Researcher: The target is a WGR domain-containing protein from Burkholderiales: MNITSANALSVGKYLLSPLIKLTESGQYAASVSVRSGRGSGTHDRIFRFTPFFATREEATLYALTQGRSFVRQAT

The starting nanobody, numbered sequentially, is: EVQLVESGGGLVQPGRSLTLSCAASGFTFSSYINGWYRQAPGKQRELVAAILEDFTHYADSVKGRFTISRDNAKNSIYLQMNSLRPEDTALYYCAAQGFTVRDKSYWGQGTQVTVSS

Predicted starting complex, target first:
Amino acid sequence: MNITSANALSVGKYLLSPLIKLTESGQYAASVSVRSGRGSGTHDRIFRFTPFFATREEATLYALTQGRSFVRQAT
Amino acid sequence: EVQLVESGGGLVQPGRSLTLSCAASGFTFSSYINGWYRQAPGKQRELVAAILEDFTHYADSVKGRFTISRDNAKNSIYLQMNSLRPEDTALYYCAAQGFTVRDKSYWGQGTQVTVSS
């Protein structure tokens, strides 16, 4: 499993962590973890996206952009 | 009709700078992941820089020397290439990567950059 969260982004009270998987076809699938709260009161939601990407880096940009958009619409 | 047109390539000496431009027509560039790719003879095409909204990414080999930017009013992206080295010699492609079922990815024809004494 080749998942990395090195590019996490804070947006207001939310922490966005890209979750990128290398698929069997050699393409990358993107998800984003959206975490809110502190300590034992934190809440995580995972959004899985349908597009596939040629590089891990493109998948990461997409995940962060979509996660930020979800957070901003919720506020 | 969708078009990506690169420009700004050429022959330059090591240590010099070039700016590549890519203009898009027939679609809104900002709705895609925009990027610069390069391919040297005998090598695989590699991502050089990508931009989506205000997020950017650079290949390790160009970080600190190259800067990608986007001008939404001109529907264009740019690659500022500073401190050029012989290993930067390649055909540079502009690309727009779609993210919907119906969106295609679009590629330009490429502009040659040659860094040589």

Modeller: Every structure and outcome here is computed, with nothing measured in an assay.

Researcher: What do D54Q and F55V do in the binder's CDR2?

Modeller: Predicted affinity decreases, so the starting design remains the incumbent. Its D54 forms a salt bridge with target R68, while F55 rests against target L9, L64 and R68. Removing a charge and shrinking a hydrophobic side chain could each matter, but the mutant has no reliable pose to inspect.

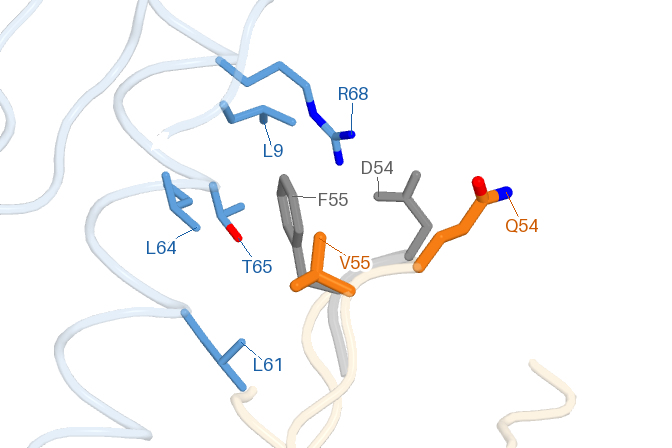
D54Q and F55V overlaid on the earlier pose near target L9, L64 and R68, with old side chains gray, new ones orange and target residues blue. In every panel, a dashed line is a polar contact in that particular model; the description keeps to bonds found in a majority of the models.

Researcher: What about F55W with Q97H in CDR3?

Modeller: This pair decreases predicted affinity and is dropped. Binder Q97 originally lies against target E58, and F55 against the patch around target L64. Tryptophan may be too bulky there, though the mutant's placement is uncertain and histidine could also be responsible.

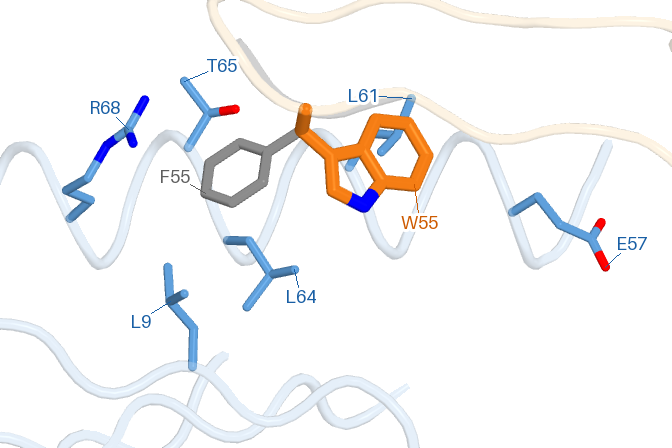
F55W overlaid on the earlier pose beside target L9, L64 and R68.

Researcher: And Y58N alone, in CDR2?

Modeller: Predicted affinity increases, making this the incumbent. The tyrosine has no stable contact, and asparagine only grazes target N2. The benefit may be indirect: binder D54 and T56 gain backbone-to-backbone hydrogen bonds with target M1, and F55 reaches target T65, suggesting that the loop settles differently.

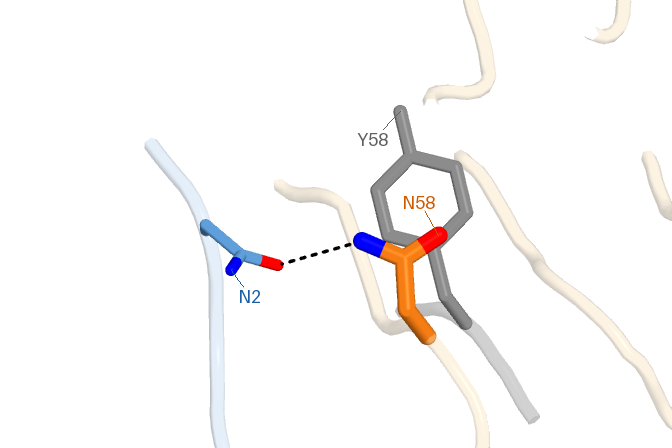
Y58N beside target N2.

Researcher: How does that design respond to E53L and Q97N?

Modeller: Predicted affinity is essentially unchanged, and neither is kept. In CDR2, leucine preserves the contact with target T65 but loses the salt bridge to target R68. Binder N97 hydrogen-bonds to target E58, which glutamine only brushes in the incumbent. The loss and gain may cancel.

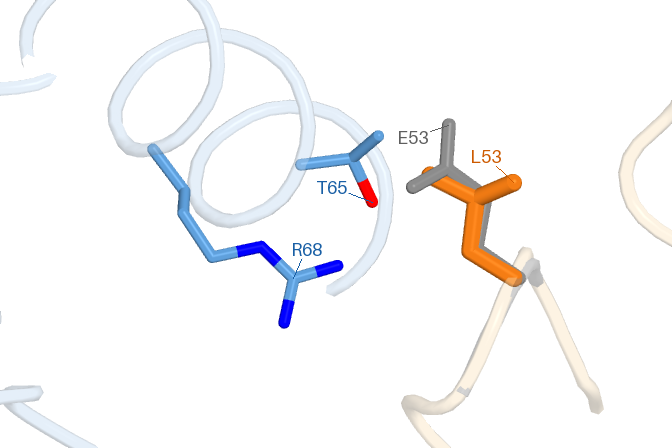
E53L beside target T65 and R68.

Researcher: What happens with F55L and H57N, both in CDR2?

Modeller: There is a large increase in predicted affinity, and both carry forward. Leucine keeps target M1, L64 and T65 while giving up I3, L9 and R68. At binder position 57, the hydrogen bond moves from the backbone of target I3 to that of target E57, and packing extends to target L61. Framework L47 also reaches target E57, although binder T56 and F99 lose target M1 and P51, respectively. The smaller side chains may fit the target helix better, but neither can take sole credit.

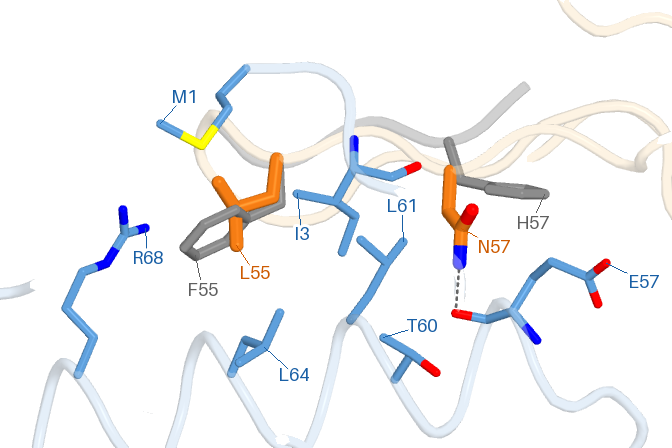
F55L and H57N among target M1, I3, E57, L61 and L64.

Researcher: What about I33Y in CDR1, together with Q97I?

Modeller: Predicted affinity decreases sharply, so the incumbent stays. Binder I33 sits against target F53 and E58. Tyrosine trades the F53 contact for target L61 and hydrogen-bonds to the E58 backbone, while binder position 97 loses its faint contact. An added hydrogen bond evidently does not guarantee a gain.

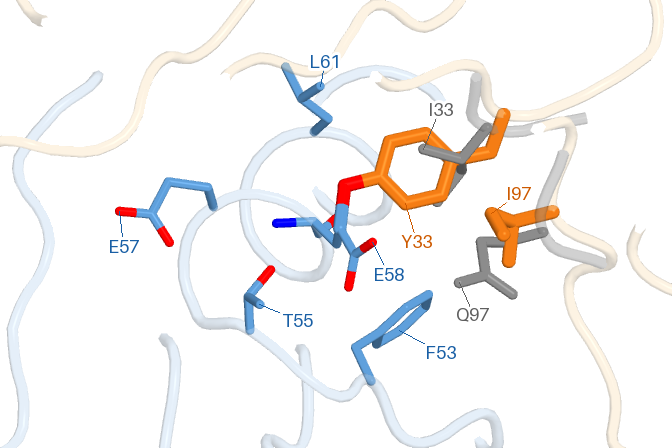
I33Y and Q97I near target F53, E58 and L61.

Researcher: And I33Y with L52W in CDR2?

Modeller: Again predicted affinity decreases steeply, and both are discarded. Binder L52 normally lies on target L61 and T65, along the same helix that I33 touches. Two larger rings might crowd that surface, but the mutant cannot be placed reliably.

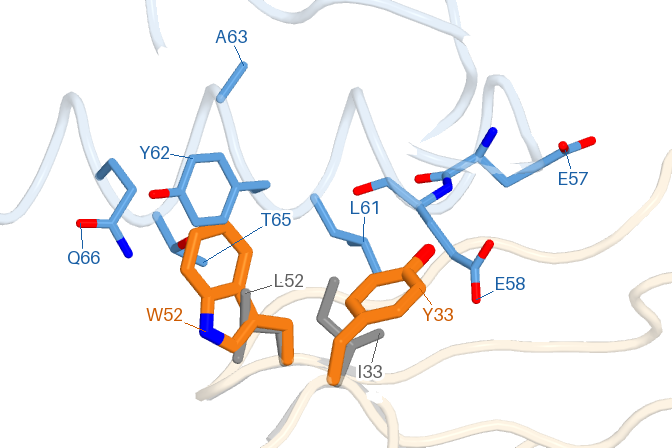
I33Y and L52W overlaid on the earlier pose near target E58, L61 and T65.

Researcher: What if I33Y comes with G98D in CDR3?

Modeller: The decrease in predicted affinity is large, and neither is retained. Tyrosine hydrogen-bonds to target E58 and again exchanges target F53 for L61. Binder position 98 makes no lasting contact as either glycine or aspartate. New contacts from binder T56 to target M1 and binder F99 to target F53 do not rescue the mutant.

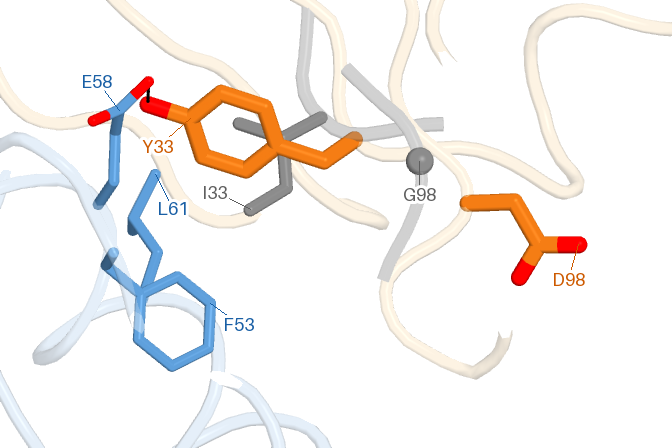
I33Y and G98D with target F53, E58 and L61.

Researcher: And I33Y with V101Q, also in CDR3?

Modeller: Predicted affinity decreases markedly, leaving the incumbent in place. Here tyrosine keeps both of isoleucine's partners, target F53 and E58, and binder position 101 has no persistent contact before or after. The contacts do not explain this loss.

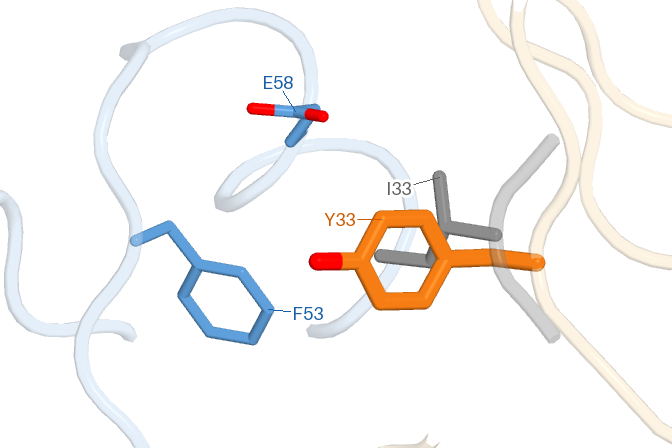
I33Y beside target F53 and E58.

Researcher: How do N57Q and Q97I fare?

Modeller: They increase predicted affinity, and this mutant becomes the incumbent. Glutamine, one methylene longer, hydrogen-bonds to target N7 instead of the E57 backbone and adds target T60 to its packing against E57 and L61. Binder I97 only skims target E58, as glutamine does. Meanwhile binder L55 exchanges target T65 for L9, and F99 gains target F53. The longer reach of Q57 is a plausible cause, though it is not isolated.

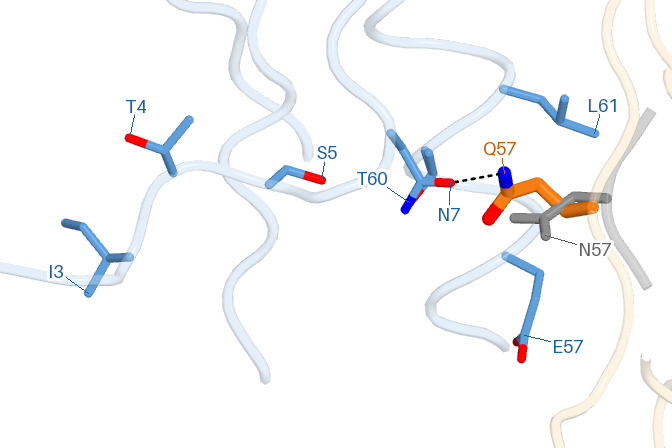
N57Q among target N7, E57, T60 and L61.

Researcher: What follows from I51Y and Q57K in CDR2?

Modeller: Predicted affinity decreases greatly, and the pair is dropped. Lysine still lies against target N7, E57 and L61, but the N7 hydrogen bond and T60 contact disappear, and binder L55 loses target L9. Position 51 hardly meets target L61 in either form. Lysine may fit less well despite the nearby glutamate, or tyrosine may disturb the binder itself.

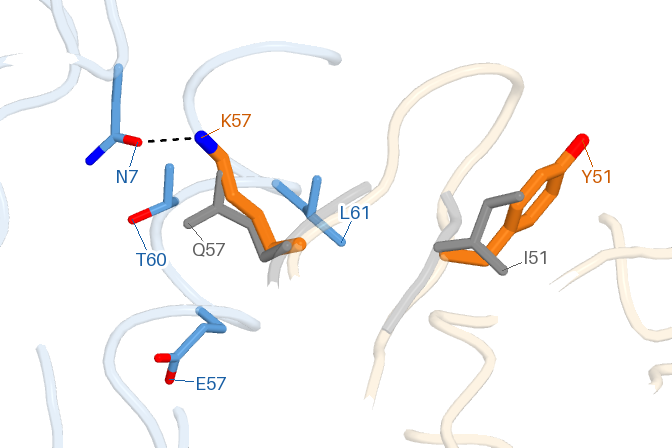
I51Y and Q57K near target N7, E57, T60 and L61.

Researcher: What about restoring phenylalanine with L55F, alongside K104P in CDR3?

Modeller: That brings a large decrease in predicted affinity, so neither stays. In the incumbent, L55 touches target L9 and L64, while K104 has no regular partner. The mutant lacks a dependable pose. The ring might crowd the patch, or proline might distort CDR3 by restricting its backbone.

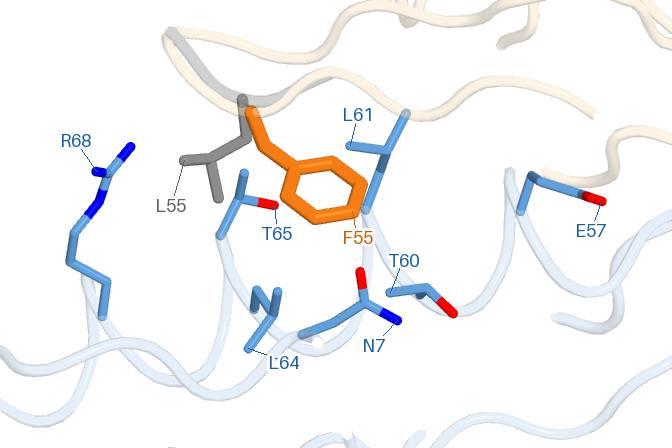
L55F overlaid on the earlier pose near target L61, L64 and R68.

Researcher: And L52N with Q57D?

Modeller: Predicted affinity decreases strongly, and the incumbent holds. The new contacts are unknown because the pose is uncertain. Asparagine would put a polar group where leucine covers target L61 and T65. Aspartate might fall short of target N7 while bringing negative charge near target E57.

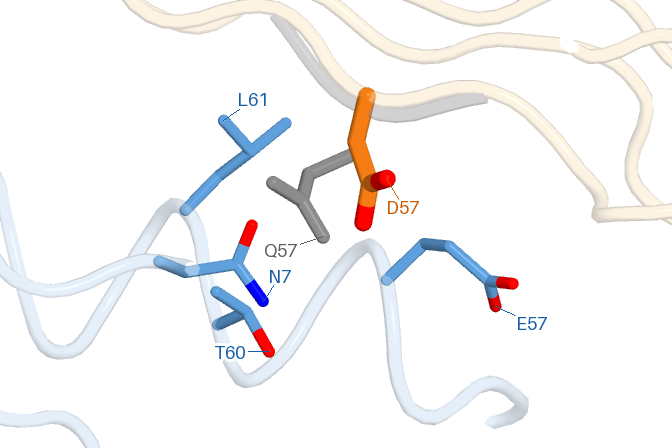
Q57D overlaid on the earlier pose beside target N7, E57, T60 and L61.

Researcher: What do N58Y and the CDR3 substitution F99I do?

Modeller: Predicted affinity stays about level, and neither is adopted. Binder position 58 only grazes target E57 either way. Isoleucine at 99 keeps target Y62 but loses F53, while binder I97 settles against target E58. The earlier advantage of N58 may depend on its surroundings, or be offset here.

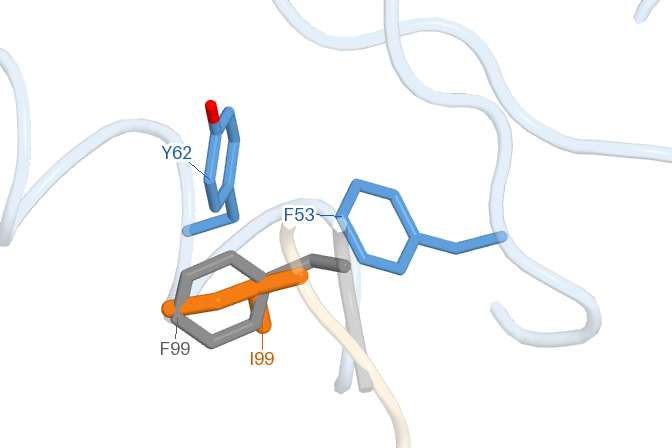
F99I beside target F53 and Y62.

Researcher: How about I33L with Q57Y?

Modeller: Predicted affinity decreases, so both are set aside. Leucine exchanges target F53 for L61, while tyrosine touches target I3 but loses T60 and the N7 hydrogen bond. CDR2 gains contacts with target M1 and Y62, yet loses target L9, and framework L47 leaves target T55 and E57. The binder may be shifting into a less favorable position.

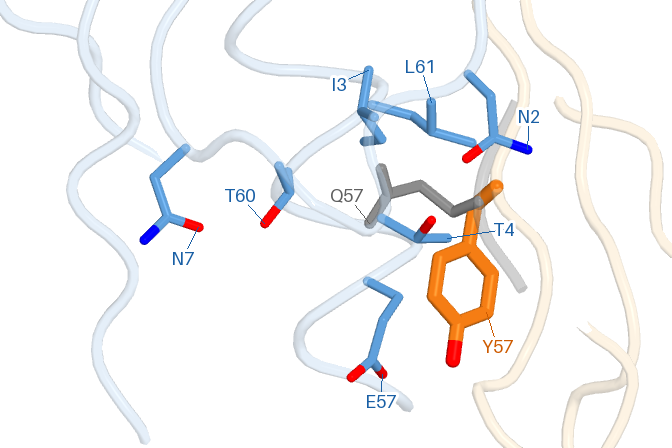
Q57Y among target I3, N7, E57 and L61.

Researcher: What does L52W do by itself?

Modeller: It decreases predicted affinity and is not kept. Tryptophan retains target L61 and T65 and adds Y62 and Q66. However, binder I33 loses target F53 and E58, and L47 loses target T55. The large ring probably gains its own contacts by propping other parts of the binder away.

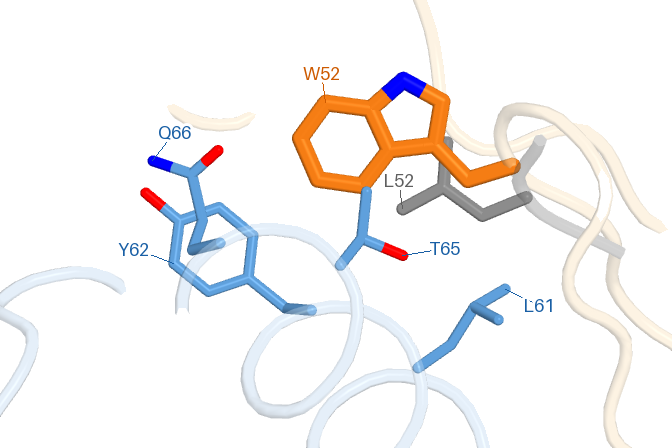
L52W beside target L61, Y62, T65 and Q66.

Researcher: And I33Y by itself?

Modeller: Predicted affinity decreases sharply, and isoleucine stays. Tyrosine keeps target F53 and E58, adds L61 and Y62, and hydrogen-bonds to the E58 backbone. Binder D60 even gains a salt bridge with target R56. These contacts do not account for the result, but every mutant containing I33Y suffers a large loss, which suggests that tyrosine fits poorly here.

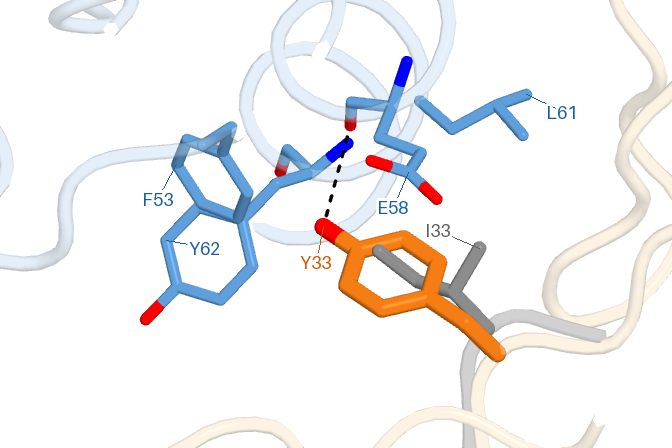
I33Y among target F53, E58, L61 and Y62.

Researcher: Which design is best overall?

Modeller: The one carrying F55L, H57Q, Y58N and Q97I, with a confidently modelled interface and much higher predicted affinity than the start: EVQLVESGGGLVQPGRSLTLSCAASGFTFSSYINGWYRQAPGKQRELVAAILEDLTQNADSVKGRFTISRDNAKNSIYLQMNSLRPEDTALYYCAAIGFTVRDKSYWGQGTQVTVSS

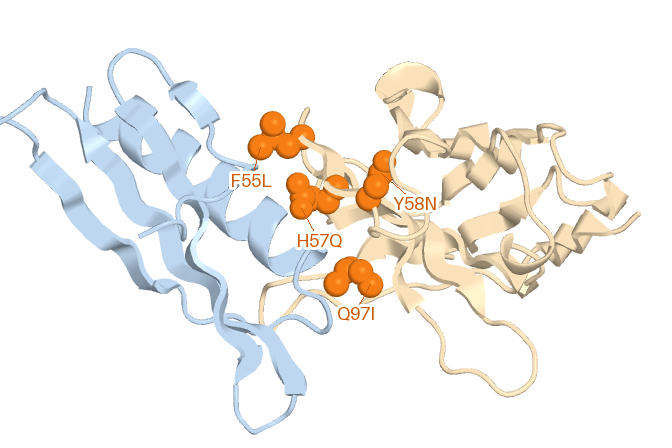
The final complex, with the target pale blue, the binder pale orange and side chains that differ from the start as orange spheres.

Researcher: What does this target want from a binder?

Modeller: The predictions favor moderately sized aliphatic side chains along its helix and neighboring residues: binder I33 against target F53 and E58, L52 against target L61 and T65, and L55 against target L9 and L64. At binder position 57 they favor a neutral amide, with glutamine reaching target N7, although that evidence comes from paired substitutions.

The best design also keeps binder E53 and D54 salt-bridged to target R68, and F99 against target F53 and Y62, though E53 and F99 appear replaceable in some combinations. Framework Y37 hydrogen-bonds to target E58 and L47 covers target T55 and E57, but alternatives at those two positions are untested.

The predictions argue most directly against tyrosine at binder position 33 and tryptophan at 52, and more tentatively against aromatics at 55 and lysine, aspartate or tyrosine at 57. They favor side chains that fit together across the interface over larger ones that simply touch more of the target.